# Designing a minibinder against the flagellar protein FliT

The surface that this binder covered on FliT, a flagellar protein from the Terrabacteria group, was a long and almost entirely helical face. Leucine, isoleucine, valine and methionine side chains ran along it, interspersed with acidic and basic residues. The binder was a 68-residue miniprotein that met this face with two helices and their adjoining loops. Nothing was measured at the bench: all structures and effects on binding were computed.

The target sequence: MDTQQQLLQVSAKLYQVLESVPHGEQRDAFLQDVDRLLNERGRLIESLVQNNIQLDSHNKDHVLLKKLDEGIKQRLEQVMEAIKLDMKNLQKTKKHEKRYINPYASVQVMDGKYYDRKS

The starting binder: MKKKLTKEEKRAVRQKKKQYDLIRPHMISSLLMPYSLFGGDKKEGKREVREKKKEMDAEAKELLKPFQ

Backbone model:
Amino acid sequence: MDTQQQLLQVSAKLYQVLESVPHGEQRDAFLQDVDRLLNERGRLIESLVQNNIQLDSHNKDHVLLKKLDEGIKQRLEQVMEAIKLDMKNLQKTKKHEKRYINPYASVQVMDGKYYDRKS
Amino acid sequence: MKKKLTKEEKRAVRQKKKQYDLIRPHMISSLLMPYSLFGGDKKEGKREVREKKKEMDAEAKELLKPFQ
Repeated sequence: MDTQQQLLQVSAKLYQVLESVPHGEQRDAFLQDVDRLLNERGRLIESLVQNNIQLDSHNKDHVLLKKLDEGIKQRLEQVMEAIKLDMKNLQKTKKHEKRYINPYASVQVMDGKYYDRKS
Repeated sequence: MKKKLTKEEKRAVRQKKKQYDLIRPHMISSLLMPYSLFGGDKKEGKREVREKKKEMDAEAKELLKPFQ
């Protein structure tokens, strides 16, 4: 199978795999599959570049490669948004805990006012 | 601040940072395919990469700030 056909197959698989971003325990395995496919795709692209292959809009497979590239890019951004949302949710939990740590600590120090009585 | 993290919370932050760092290089390299295979201005591609790296580094810093 030639490099362009391999690239088309990997790109189609990537697009399919990226259709939905799992949460929880399935996330890490999903990301490893995505990483593996993206690395394979990168190697195939590098091979085409080294052989001075330019894709053109009159070839149906090249048009499909471009559409898949645009779709993969969009779906990869959705993956990143899911990761960032998880980090923001961890932040919310942390912020809530911080508010319940004795809010009067500084007030008690200020209420140790220096009204003649030194302690 | 830092003292507020349990072992489980530290593990969760590390896991999400690892997920982010696994995908970050692919977000950057995805900007290059139009310029590598479909033609285009290589100078513009380099500028887009530089700006994306800066954007993502700032994002990561802000997302991790509450845990530092």

Each variant was made from the best design so far and compared with it. All substitutions were in the binder.

1. Q15R, Y20S, L22F and E59P together gave a far poorer predicted binder. The variant could not be placed reliably on FliT, so its new contacts were unknown. Originally, binder Tyr20 lay against target Met80 and Lys84, and binder Glu59 formed a salt bridge with that lysine. Serine removed the aromatic ring, while proline removed the charge and may have distorted the second helix. The changes at binder Gln15 and Leu22, which had faced target Asp28, Leu31 and Asp35, could also have contributed.

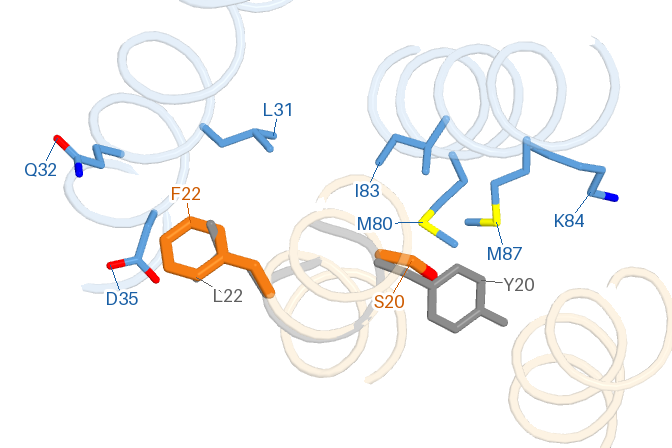
L22F and Y20S near target Leu31, Asp35, Met80 and Lys84, with old side chains in gray, new ones in orange and target residues in blue. Each close-up shows one of several predicted models, with close polar atoms joined by dashes; the text goes by what most predictions agree on, which may be fewer bonds.

2. The combination of Q15Y, S30E, L31D and F67H ranked far worse. Binder Tyr15 kept the hydrogen bond to target Asp28. In the binder's tail, Phe67 had rested on target Leu90, Gln91 and Lys94, whereas histidine reached only Gln91, and neighboring Leu64 and Pro66 lost contacts too. The new acids replaced residues that had grazed target Lys73, yet neither found a lasting partner. A loosened tail was one plausible cause, and aspartate's poor fit in a helix was another.

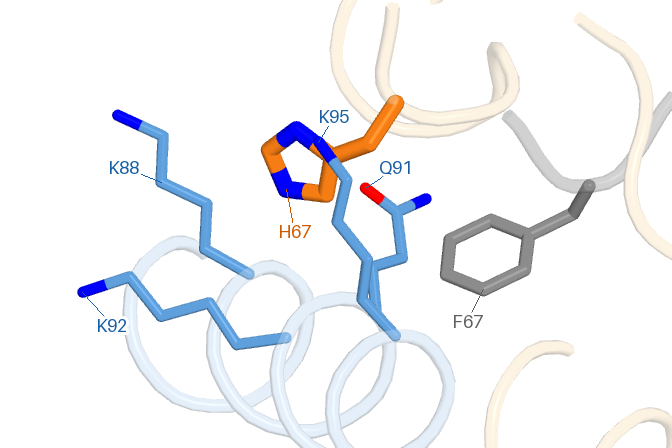
F67H, with the old binder laid onto the new pose, near target Lys88, Gln91, Lys92 and Lys95.

3. L5F, Q19E, L22W and F67L left predicted binding about the same. Binder Glu19 gained a salt bridge with target Arg27, but also sat near the target's negative Asp28 and Asp86. Binder Trp22 added contact with target Val34 and a hydrogen bond to Asp35. Binder Leu67 fell out of steady contact, while Phe5 reached target Gln91. Gains and losses may have cancelled, and the Phe67 contacts were evidently dispensable in this combination.

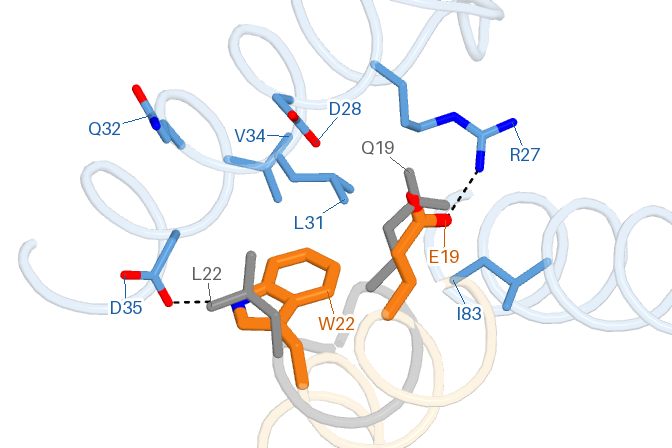
Q19E and L22W beside target Arg27, Asp28, Leu31, Val34 and Asp35.

4. Y20F alone made no appreciable difference to the ranking. Phenylalanine covered target Met80 and Lys84 just as tyrosine had, suggesting that the hydroxyl group added little.

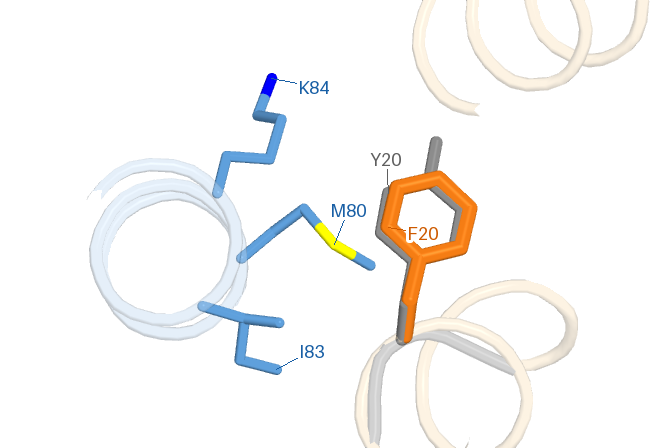
Y20F beside target Met80, Ile83 and Lys84.

5. E9Y, M56W, E59K and F67H were predicted to diminish binding sharply. Binder Tyr9 escaped a like-charge pairing with target Glu97 and settled against Leu90 and Lys94. However, binder Trp56 lost the methionine's contact with target Met80, and Lys59 put a positive charge beside target Lys84, where a salt bridge had been. Binder His67 shifted toward target Lys94 and Lys95. The charge reversal and lost nonpolar packing were reasonable suspects, though neither was tested alone.

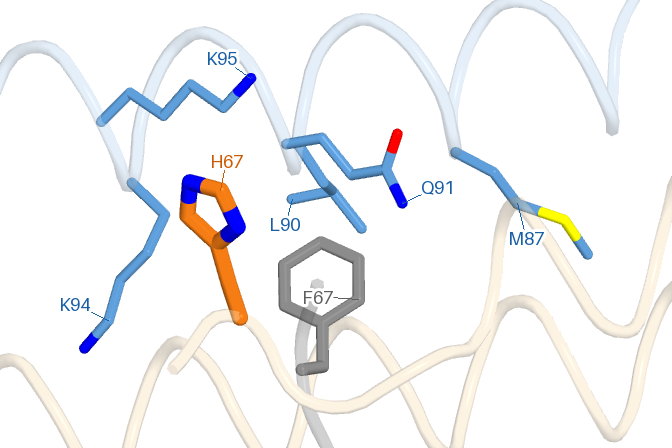
F67H among target Met87, Leu90, Gln91, Lys94 and Lys95.

6. With M1L, Q15K, F38W and L63M, the variant ranked level with the starting design. Binder Lys15 turned the hydrogen bond with target Asp28 into a salt bridge, and binder Trp38 added target Leu65 to its contacts. Binder Met63 gave up target Lys88, and position 1 stayed off the interface. Salt bridges at a protein's surface often yield little because water competes for both charges, which may have applied here.

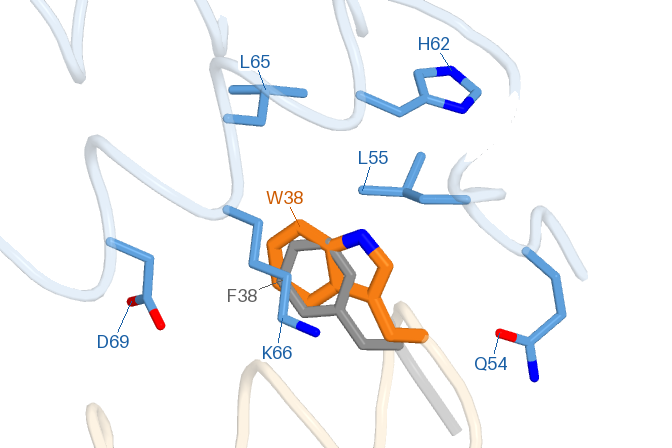
F38W near target Leu55, Leu65, Lys66 and Asp69.

7. I23W, H26D, S30W and L63Y were expected to hurt binding severely. No dependable model of the complex emerged, leaving only the old contacts as clues. Binder Ile23 had nestled among target Leu31, Leu76 and Met80, where tryptophan was probably too bulky. Binder His26 had hydrogen-bonded to target Asp35, which an aspartate would tend to repel. The larger side chains at binder positions 30 and 63 may have added crowding.

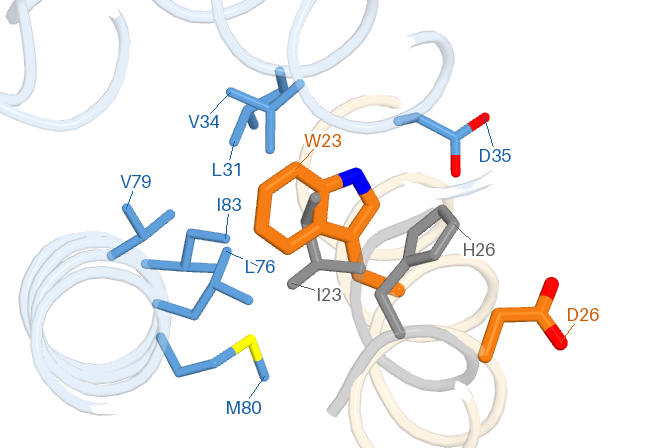
I23W and H26D near target Leu31, Asp35, Leu76 and Met80.

8. L5I, R24K, S36D and L64F produced a comparable predicted binder. Binder Asp36 made fuller contact with target Val49, and binder Phe64 met target Met87 as leucine had. The binder's Ile5 and Lys24 only brushed FliT. These looked like modest rearrangements at the margins, and the starting design stayed in place.

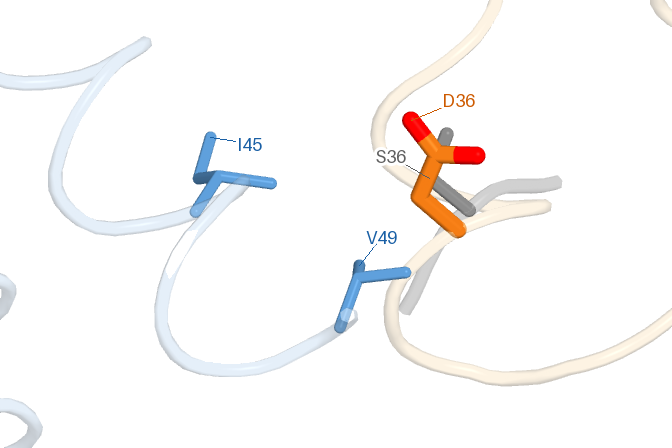
S36D next to target Ile45 and Val49.

9. M33H on its own was predicted to boost binding. The methionine had lain against target Ile45 and Asp69. Histidine kept the Ile45 contact and added a hydrogen bond to target Arg41, although binder Leu37 lost touch with target Leu48. A ring able both to pack and to hydrogen-bond seemed to suit this mix of nonpolar and charged surface. The variant became the best design so far, and His33 was carried forward.

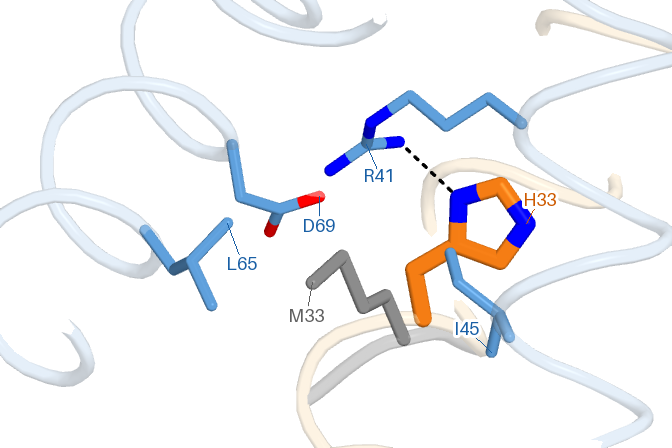
M33H among target Arg41, Ile45, Leu65 and Asp69.

10. Adding V13F, I23V, P34A and F38Y made a poorer predicted binder. Binder Phe13 gained packing against target Met87 and Leu90, binder Tyr38 hydrogen-bonded to the backbone of target Leu65, and binder Ala34 made only glancing contact. Valine at position 23, however, touched just target Met80, while binder Met27 lost target Leu76 and His33 lost its bond to target Arg41. Thinner packing in the center may have outweighed the gains toward the ends.

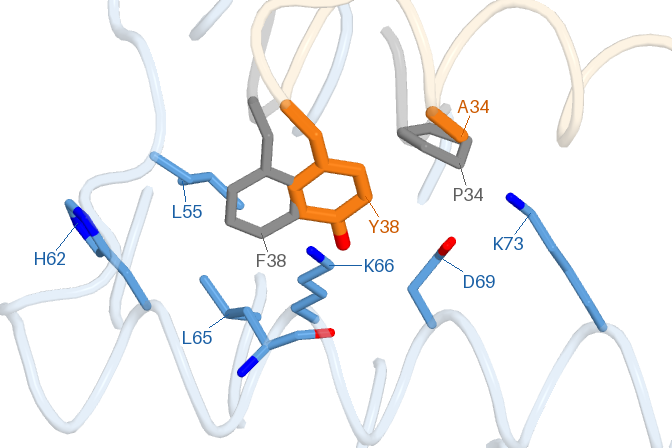
F38Y and P34A near target Leu55, Leu65, Lys66, Asp69 and Lys73.

11. S36E ranked about the same as the best design so far. The longer glutamate lay against target Ile45 and Val49, which serine had only skimmed, but those nonpolar residues offered its charge no partner.

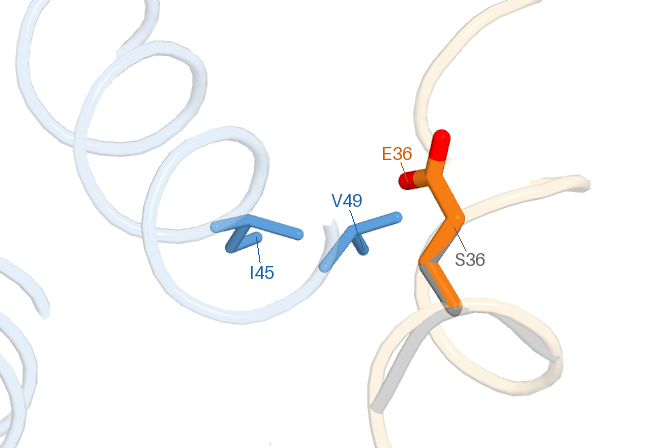
S36E next to target Ile45 and Val49.

12. Y20F, now in the presence of His33, again left predicted binding essentially unchanged. Either ring sat against target Met80 and Lys84, supporting the view that the hydroxyl was optional.

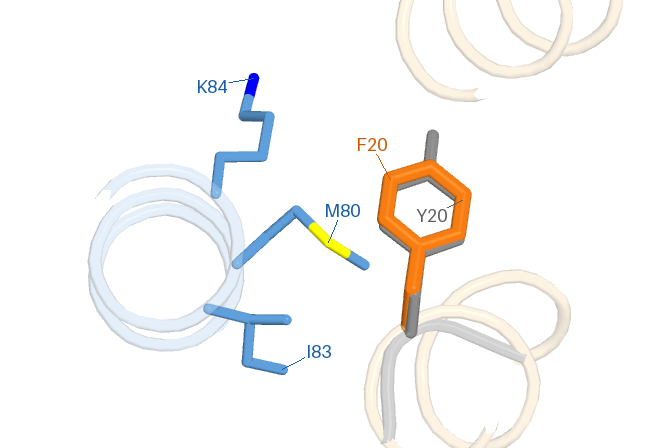
Y20F with target Met80, Ile83 and Lys84.

13. A12G, K16F, P34S and S36E together ranked better. Binder Lys16 had formed a salt bridge with target Asp86, but also lay near the target's positive Arg27. Phenylalanine gave up both interactions and packed against target Ile83, Lys84 and Met87, a largely nonpolar patch well suited to a ring. Binder Ser34 hydrogen-bonded to target Asp69 and Lys73, where proline had hardly made contact, while binder Gly12 had less hold on target Leu90 than alanine. Since S36E alone had been neutral, Phe16 and Ser34 were the likeliest contributors, though their effects could not be separated. All four substitutions were carried forward.

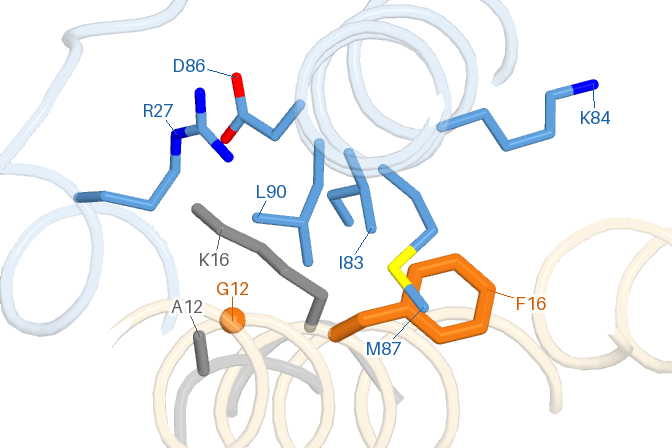
K16F and A12G near target Arg27, Ile83, Lys84, Asp86, Met87 and Leu90.

14. E55L was expected neither to help nor to hurt. Neither glutamate nor leucine at this spot on the binder's second helix stayed in contact with FliT, so the added nonpolar surface apparently had nothing to cover.

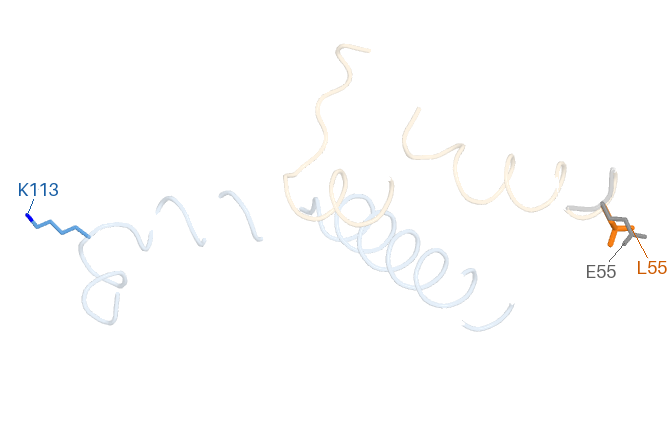
E55L shown with target Lys113.

15. E55K also ranked on a par with the best design so far. Lysine found no lasting partner either, so this position seemed indifferent to charge. Elsewhere, binder Gln19 lost its hydrogen bond to target Asp28 at no evident cost.

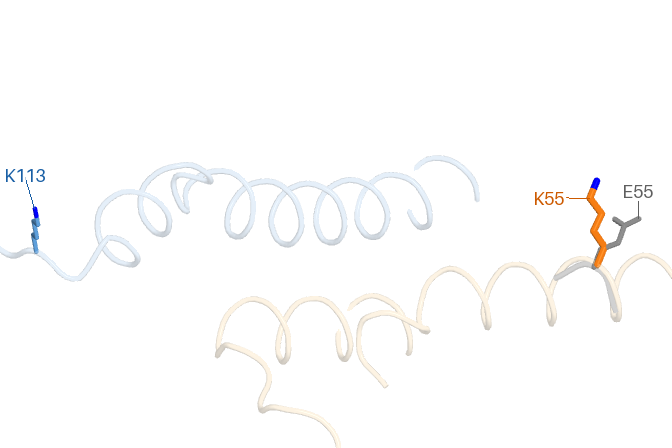
E55K shown with target Lys113.

16. K4N, Q15R, L22V and M27I had little net effect on predicted binding. Binder Asn4 was clear of the target, and Arg15 leaned on target Gly24. Binder Val22 retained target Asp35 but lost Leu31, while binder Ile27 retained target Leu76 and Met80 but lost Glu77. Positions 22 and 27 thus appeared to tolerate other nonpolar shapes.

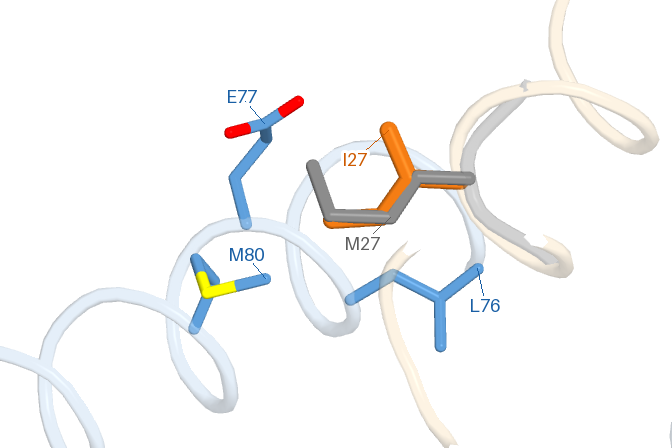
M27I against target Leu76, Glu77 and Met80.

17. L5I, H26F, E59M and L63F were predicted to diminish binding. Binder Phe26 lay against target Asp35, Leu38 and Asn39 but could not supply histidine's hydrogen bond. Binder Met59 touched target Met80 and Lys84 but gave up the salt bridge. The binder's Phe63 reproduced leucine's contacts, and Ile5 made none that lasted. The likeliest reading was that extra packing failed to make up for the lost polar pairs.

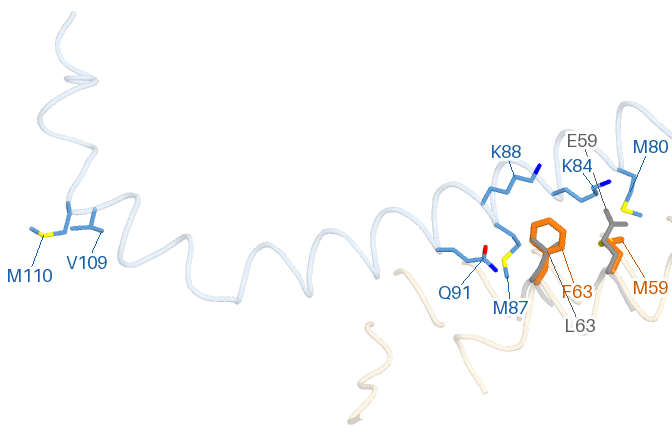
L63F and E59M near target Met80, Lys84, Met87, Lys88 and Gln91.

18. P66Y gave an equivalent predicted binder. Tyrosine kept proline's contact with target Gln91 and extended to Lys94, but contact between a terminal loop and flexible polar side chains was probably worth little.

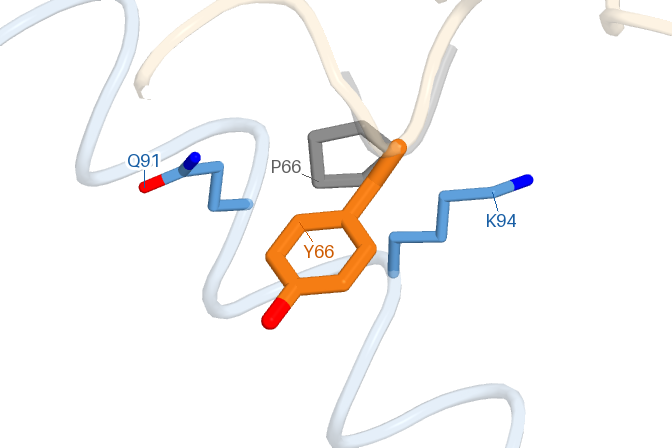
P66Y beside target Gln91 and Lys94.

The best design overall was variant 13. It carried A12G, K16F, M33H, P34S and S36E, ranked better than the start, and had a confidently modelled interface.

Its sequence: MKKKLTKEEKRGVRQFKKQYDLIRPHMISSLLHSYELFGGDKKEGKREVREKKKEMDAEAKELLKPFQ

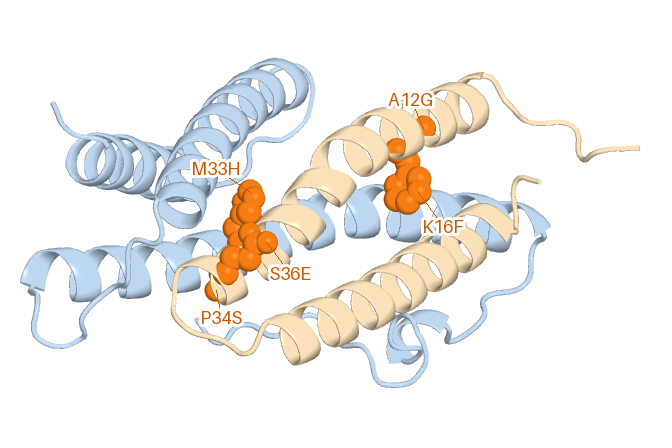
The whole final complex, with FliT in pale blue, the binder in pale orange and side chains that differ from the start as orange spheres.

For this face of FliT, the predictions favored a nonpolar stripe along the binder's first helix. In the final design, binder Phe16, Tyr20, Ile23 and Met27 covered the patch around target Leu31, Leu76, Met80, Ile83 and Met87. The preferred pattern was phenylalanine at 16, tyrosine or phenylalanine at 20, and medium-sized aliphatic side chains at 23 and 27. Binder Leu37 and Phe38 covered one end of the site around target Leu55, and binder Leu63, Leu64 and Phe67 covered the other around target Met87.

The predictions also favored matched polar partners beside that stripe: binder His26 with target Asp35, binder Ser34 with target Asp69 and Lys73, and binder Glu59 with target Lys84. Histidine at binder position 33 was the only substitution predicted to help on its own. It stayed against target Ile45, although its hydrogen bond had moved from target Arg41 to Glu46 in the final model.

The changes to avoid were resizing binder Ile23, replacing His26 or Glu59, and perhaps enlarging Ser30 or putting histidine at 67. Every variant with one of these ranked worse, but always alongside other substitutions, so the blame remained an inference. Extra contact at binder positions 36 and 66, or new chemistry at 55, brought no predicted gain by itself.